Engineer: The target is an HPt domain-containing protein from unclassified Candidatus Dadabacteria: MPEKRYTKEVVYVDPDFMDLIPFFLESRHNDILNIRECIKRVDLKEAQRLGHGMKGAGGGYGFQEISRIGKGIEEAAKAGNTALIEEALGMLDEYLSVVEVVPGKSEMLD

The starting binder is: MTNEEIARKLKIAIRKYKGAIKRNKHRMKTKGFSEKKMKVGKAFLQFLYEGLARAKAALAAVNAASQ

Co-folded model of the target and the binder:
């Protein structure tokens, strides 16, 4: 059974940054592609680096779930556990498909 | 998709990244961002530059493959 299902996820973003969010989300889709390529090449050091970067970016922009997933990828890559990396990538893909970004008071530092 | 179509889409993406960078830098300079909001703006800026660099590299690769 999957550990978690995303049914509705809302993230509030400061209006001054709303026009930048599509670029942020596109970068997360690129991370999925890049990390899958890292698994194919067995370049887990690079997968770890990308997971670490995603952890920081998610937290900084108020996307706490992206930060949590990035941390999971970082730890799974460090442990050499590609099955957990693939699971985390699936979670990220599902989250990106349901996340709704709404202008409002940002929660970028929680 | 043809190399010409890929190149055209990349040129559009490059223009979009450049516009976003310019707007973000302008707001950071002029809208009186708090220290916290400035940190967020700088993080967006770094990440926009990374996207621009990837698009430029991809365009260069497509152009080289077409010669």
């Amino acid at each position: 059974m999957p550990e978690k299902r995303y049914t509705k996820e809302v993230v509030y973003v400061d209006p001054d940054f709303m026009d930048l969010i599509p670029f942020f989300l596109e970068s997360r889709h690129n991370d999925i592609l890049n990390i899958r390529e890292c698994i194919k090449r067995v370049d887990l050091k690079e997968a770890q680096r990308l997971g670490h970067g995603m952890k920081g970016a998610g937290g900084g922009y108020g996307f706490q779930e992206i930060s949590r997933i990035g941390k999971g990828i970082e730890e799974a890559a460090k442990a050499g556990n590609t099955a957990l990396i693939e699971e985390a990538l699936g979670m990220l893909d599902e989250y990106l498909s349901v996340v709704e970004v709404v202008p409002g008071k940002s929660e970028m530092l929680d | 998709m043809t190399n010409e179509e890929i190149a055209r889409k990349l040129k559009i993406a490059i223009r979009k990244y450049k516009g976003a960078i310019k707007r973000n830098k302008h707001r950071m300079k002029t809208k009186g961002f708090s220290e916290k909001k400035m940190k967020v703006g700088k993080a967006f800026l770094q990440f926009l530059y990374e996207g621009l660099a990837r698009a430029k590299a991809a365009l260069a690769a497509v152009n080289a493959a077409s010669q």

Analyst: Every structure and outcome here comes from computed predictions, not from measurements.

Engineer: What happens with F33M and L48I in the binder?

Analyst: Predicted affinity falls sharply. Loop residue Phe33 rests against the target's Asp16 and Phe17, and Leu48, in helix 2, against its Phe23. Both replacements only graze the target, and binder Phe47 loses Phe23 too, suggesting looser packing.

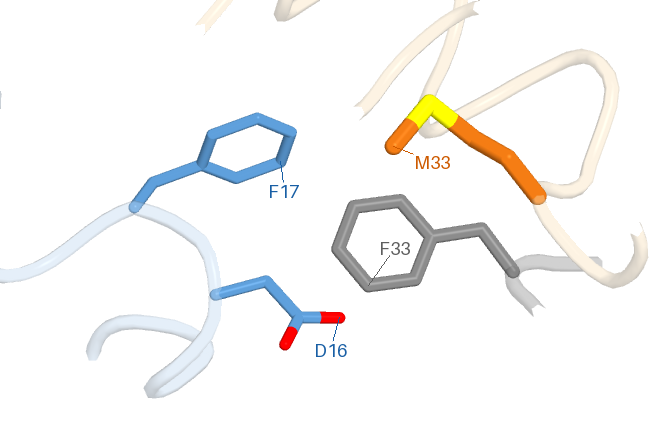
F33M beside target Asp16 and Phe17, with the old side chain gray, the new one orange and target residues blue. In every panel, a dashed line is a polar contact in that particular model; the description keeps to bonds found in a majority of the models.

Engineer: How about A20V and K37Y?

Analyst: This candidate is expected to be a much weaker binder. Ala20, in helix 1, originally touches target Phe23, while Lys37, in helix 2, forms salt bridges with target Asp14 and Asp16. Crowding and lost charge are plausible causes, but the candidate cannot be placed reliably.

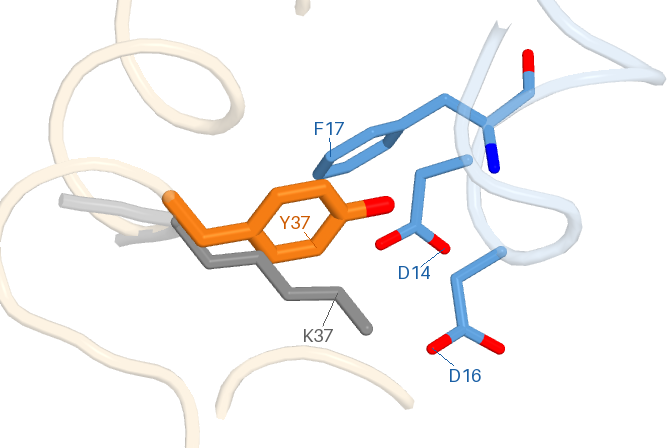
K37Y overlaid on the incumbent's pose, near target Asp14, Asp16 and Phe17.

Engineer: And K16L with L48F?

Analyst: The pair is predicted to be very harmful. Lys16, in helix 1, and Leu48 both contact target Phe23 in the incumbent. The new arrangement is uncertain, so contacts cannot explain the loss.

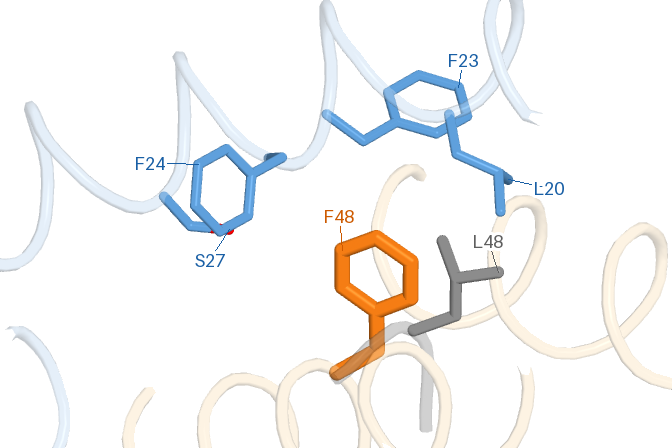
L48F with target Leu20, Phe23, Phe24 and Ser27.

Engineer: What do Y17L, F33K and F44M do?

Analyst: Predicted affinity falls steeply. The changes remove aromatic rings that meet the target: Tyr17 at its Phe23, Phe33 at its Asp16 and Phe17, and Phe44 among its Phe17, Leu20, Ile21 and Tyr61. Hydrophobic packing probably suffers, though no dependable pose emerges.

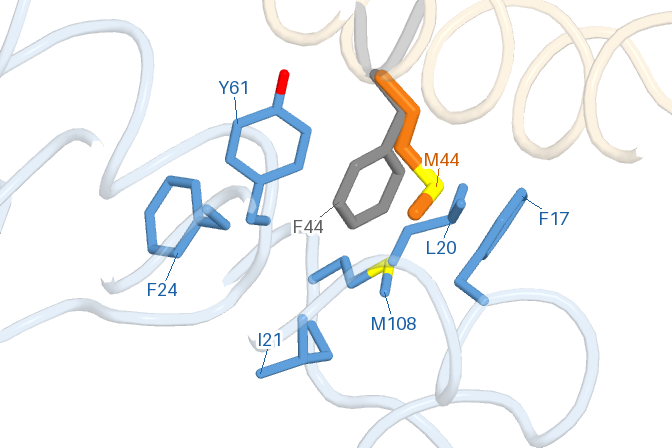
F44M overlaid on the incumbent's pose, among target Phe17, Leu20, Ile21 and Tyr61.

Engineer: What about F33W, K39E and A43H?

Analyst: Together they are predicted to be harmless, without gain, so the incumbent stays. Trp33 preserves the loop's ring packing and adds a hydrogen bond to target Asp16, though binder Lys31 stops packing there. In helix 2, His43 keeps alanine's contacts with target Tyr61, and position 39 stays unengaged.

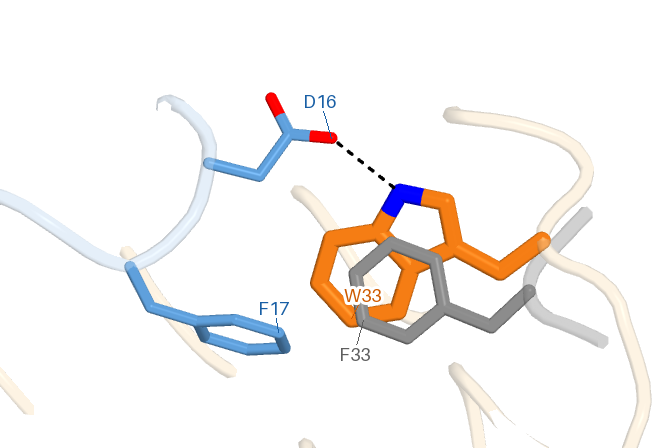
F33W beside target Asp16 and Phe17.

Engineer: And A20L, K31L and F33V?

Analyst: A far weaker binder is expected, with no trustworthy pose. Leucine cannot reproduce the salt bridge from loop residue Lys31 to target Asp16, and valine offers less surface than Phe33. Enlarging Ala20 may again crowd target Phe23, but that change is not isolated.

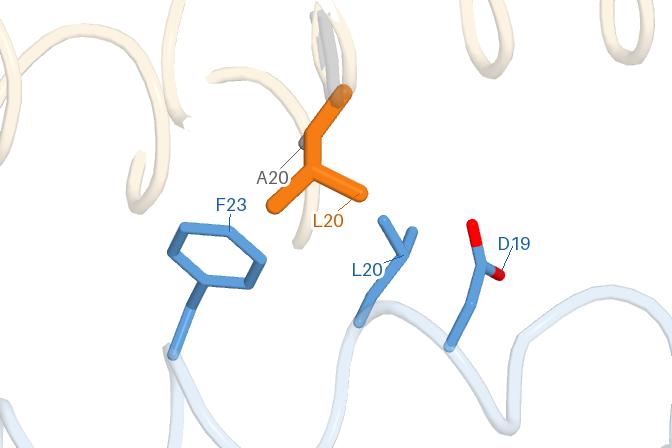
A20L overlaid on the incumbent's pose, near target Asp19, Leu20 and Phe23.

Engineer: How do K16E and A55K fare?

Analyst: Predicted affinity rises, and this candidate becomes the incumbent. Glu16 touches target Phe23 as lysine does. In helix 2, Ala55 has no lasting contact, whereas Lys55 forms a salt bridge with target Glu26, which also gains a hydrogen bond from binder Tyr17. Engaging that carboxylate plausibly explains the pair's benefit.

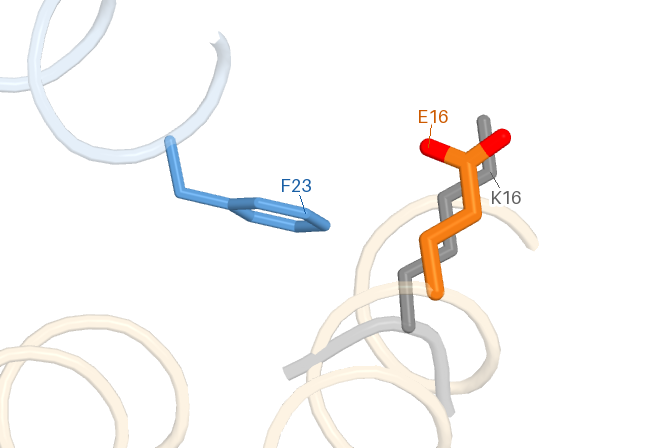
K16E beside target Phe23.

Engineer: From there, what about Y17K, K36D and F44Y?

Analyst: These are predicted to be severely harmful, leaving the pose unresolved. The Tyr17 side chain that meets target Phe23 and Glu26 is gone. Aspartate might repel target Asp110, which Lys36 brushes from helix 2, and Tyr44 may push a hydroxyl into a hydrophobic patch.

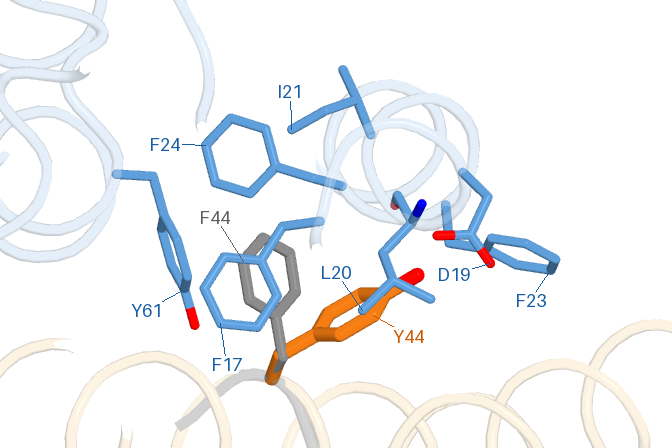
F44Y overlaid on the incumbent's pose, among target Phe17, Leu20, Ile21 and Tyr61.

Engineer: And R27K with K37Y?

Analyst: Predicted affinity falls. In helix 1, Lys27 retains arginine's salt bridge to target Asp19 and hydrogen bond to the Asp16 backbone, but not its packing. Tyr37 hydrogen-bonds to target Asp14, apparently a poor substitute for lysine's salt bridges to that acidic loop.

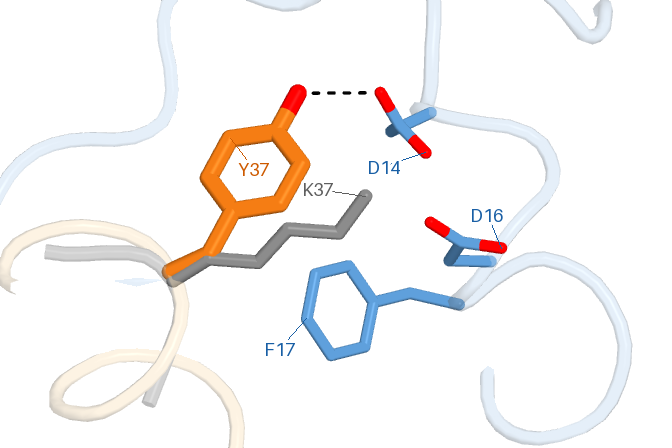
K37Y beside target Asp14, Asp16 and Phe17.

Engineer: What comes of R23W, R27M and K31R?

Analyst: The candidate is expected to be a weaker binder. Arg23 and Arg27 both pair with target Asp19; Trp23 only skims it, and Met27 lies against target Asp16 and Phe17. Arg31 preserves the salt bridge to Asp16, so leaving Asp19 unpaired is the likelier cost.

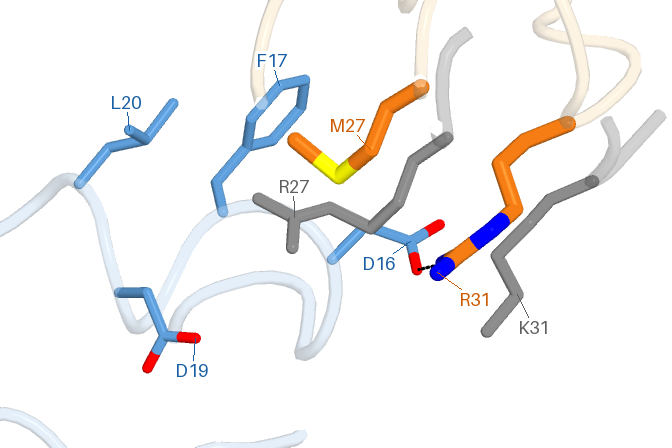
R27M and K31R near target Asp16, Phe17, Asp19 and Leu20.

Engineer: How about K37N and L48F?

Analyst: Predicted affinity falls a long way, and the binding geometry is unclear. Neutral asparagine cannot form lysine's salt bridges to target Asp14 and Asp16. Phenylalanine may also be too bulky where Leu48 meets target Leu20 and Phe23, consistent with its earlier appearance.

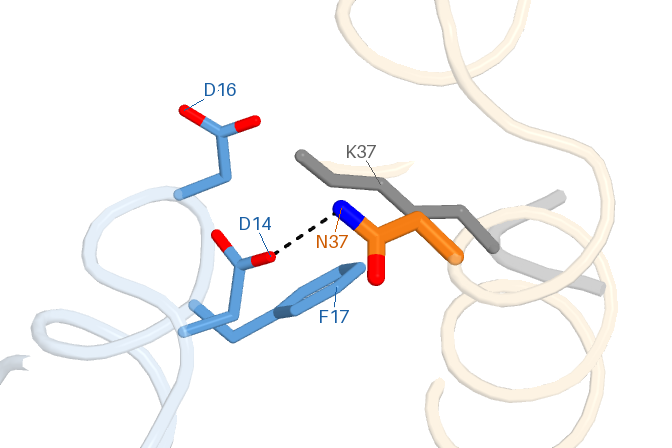
K37N with target Asp14, Asp16 and Phe17.

Engineer: And V40W with F44I?

Analyst: Predicted affinity holds about level, and the incumbent remains. In helix 2, Trp40 keeps target Phe17 but trades valine's Met108 and Leu109 contacts for packing and a backbone hydrogen bond at target Gly60. Ile44 retains target Phe17, Leu20 and Tyr61 while losing Ile21 and Met108. Gains and losses may cancel.

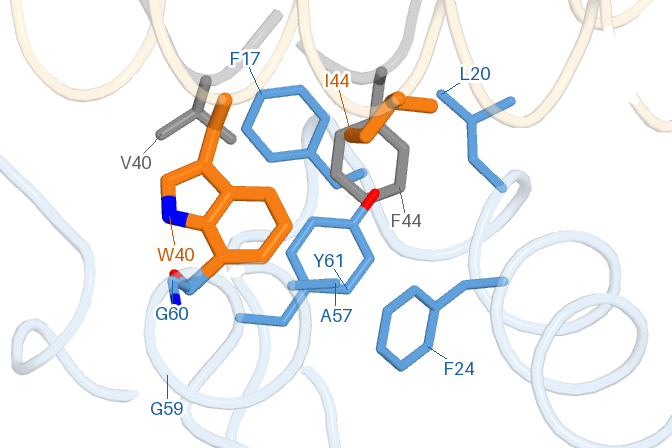
V40W and F44I near target Phe17, Leu20, Gly60 and Tyr61.

Engineer: What do Y17H, R27K and K37T do?

Analyst: They are predicted to be harmful. His17 still meets target Phe23 but lacks tyrosine's hydrogen bond to Glu26. Lys27 keeps arginine's polar contacts, while Thr37 touches only target Phe17, abandoning Asp14 and Asp16. Poorer pairing with the target's acids seems responsible.

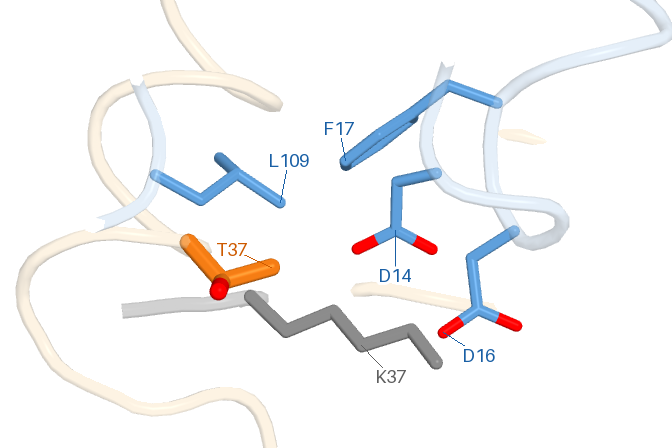
K37T near target Asp14, Asp16, Phe17 and Leu109.

Engineer: What about K36V, V40F and L48A?

Analyst: A weaker binder is expected. Position 36 stays peripheral, and Phe40 keeps valine's partners. Ala48 still reaches target Phe23 but not Leu20, and binder Phe47 loses Phe23. Thinner packing may outweigh new contacts elsewhere with target Asp19 and Phe24.

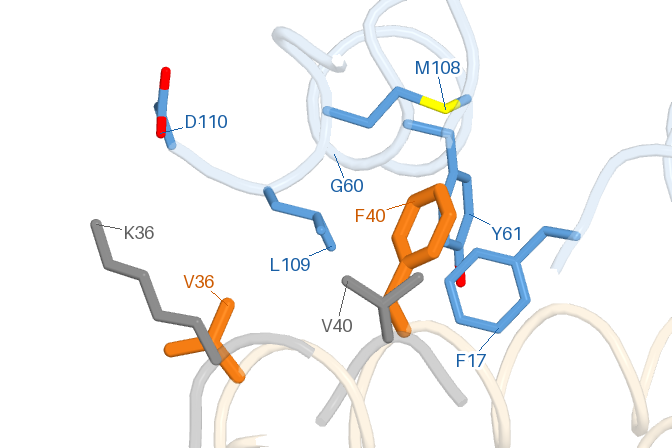
V40F and K36V near target Phe17, Met108, Leu109 and Asp110.

Engineer: And Y17L with V40I?

Analyst: These are predicted to be harmless, but bring no advantage and are not kept. Leu17 holds target Phe23 without bonding to Glu26, suggesting that tyrosine's hydrogen bond is dispensable. Ile40 keeps target Phe17 and Met108, exchanging Leu109 for Tyr61.

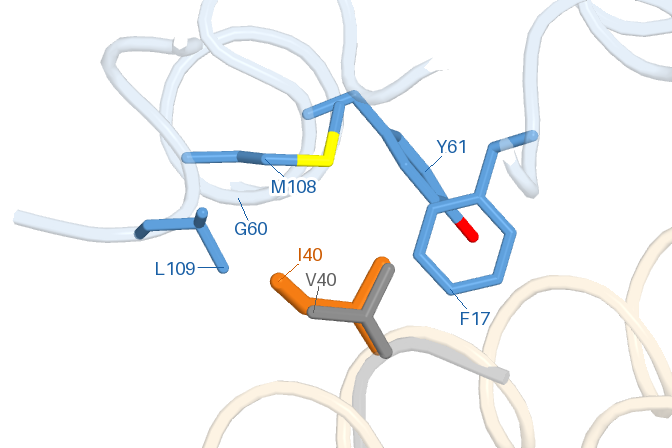
V40I among target Phe17, Tyr61, Met108 and Leu109.

Engineer: How do E16R and R54E compare?

Analyst: Predicted affinity is essentially unchanged, so the incumbent stands. Arg16 keeps target Phe23 and adds a salt bridge to Glu26, perhaps offset by binder Tyr17 losing its hydrogen bond there. Glu54, in helix 2, gives up only faint contacts with target Ser27 and Asn30.

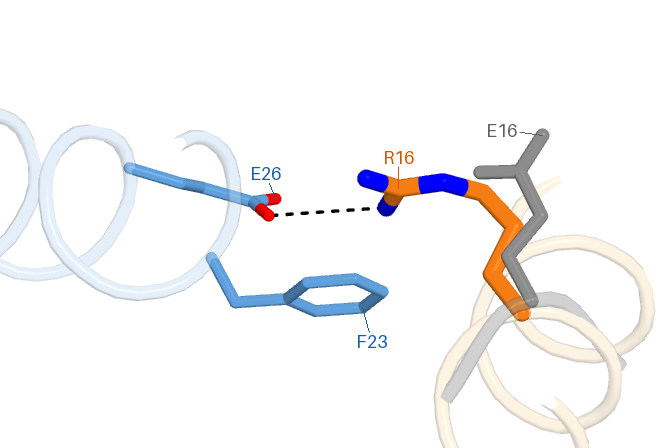
E16R beside target Phe23 and Glu26.

Engineer: What about R27E and K55H?

Analyst: Predicted affinity falls heavily, with no reliable placement. Glu27 puts negative charge where arginine engages target Asp16 and Asp19, probably causing repulsion. Mostly neutral histidine is also unlikely to sustain Lys55's salt bridge to target Glu26.

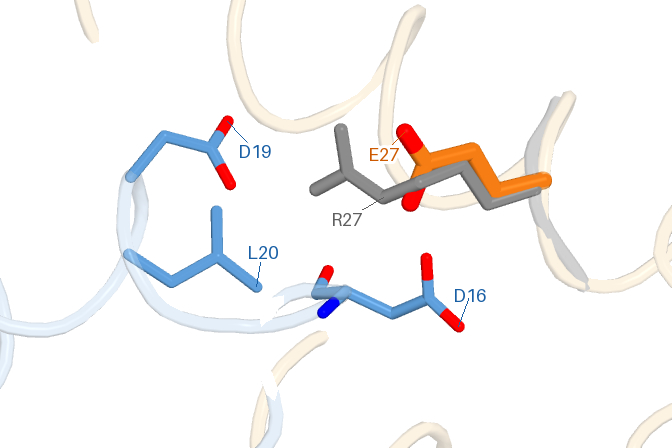
R27E overlaid on the incumbent's pose, near target Asp16, Asp19 and Leu20.

Engineer: And A13K, E35K and F47L?

Analyst: This candidate is expected to be a much stronger binder and becomes the incumbent. In helix 1, Lys13 forms a salt bridge to target Glu26 where alanine has no lasting contact, and binder Tyr17 now also leans against Glu26. In helix 2, Leu47 keeps phenylalanine's contacts with target Phe23, Phe24 and Ser27 and adds Tyr61, perhaps fitting more snugly. Position 35 remains unengaged, though lysine may suit the acidic target from a distance. No single change can take the credit.

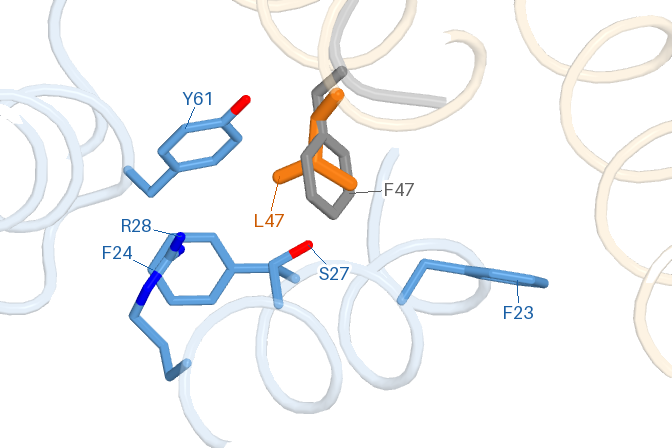
F47L among target Phe23, Phe24, Ser27 and Tyr61.

Engineer: Which design is best overall?

Analyst: This incumbent, carrying A13K, K16E, E35K, F47L and A55K, has far higher predicted affinity than the start: MTNEEIARKLKIKIREYKGAIKRNKHRMKTKGFSKKKMKVGKAFLQLLYEGLARKKAALAAVNAASQ

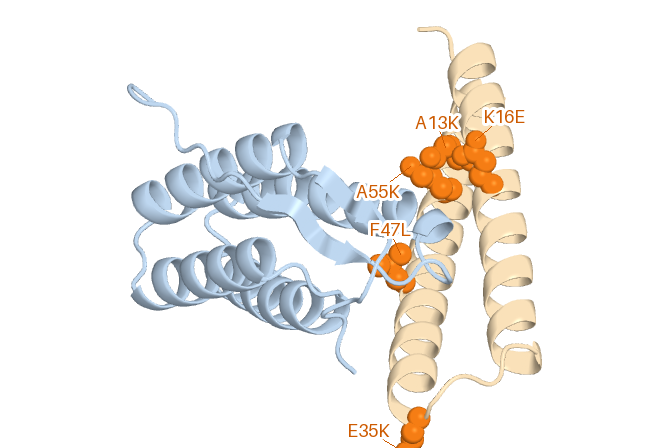
The final complex, with the target pale blue, the binder pale orange and side chains differing from the start as orange spheres.

Engineer: What does this target want from a binder?

Analyst: The predictions favor a hydrophobic center flanked by positive charge. On one side, binder Arg23, Arg27, Lys31 and Lys37 pair with the target's cluster of Asp14, Asp16 and Asp19. On the other, binder Lys13 and Lys55 engage target Glu26, and both improvements include a new salt bridge there.

Between them, binder positions 40, 44, 47 and 48 favor nonpolar side chains covering the patch around target Phe17, Leu20, Phe23 and Tyr61, with leucine at 47 and 48 in the best design. An aromatic ring at binder position 33 and a small residue at 20 appear preferable, while 16 and 40 allow some variety.

Because the changes come in groups, the cautions are inferences: avoid neutralizing or reversing the charges that meet the target's aspartates, enlarging binder Ala20, reshaping Leu48, or adding polarity at position 44.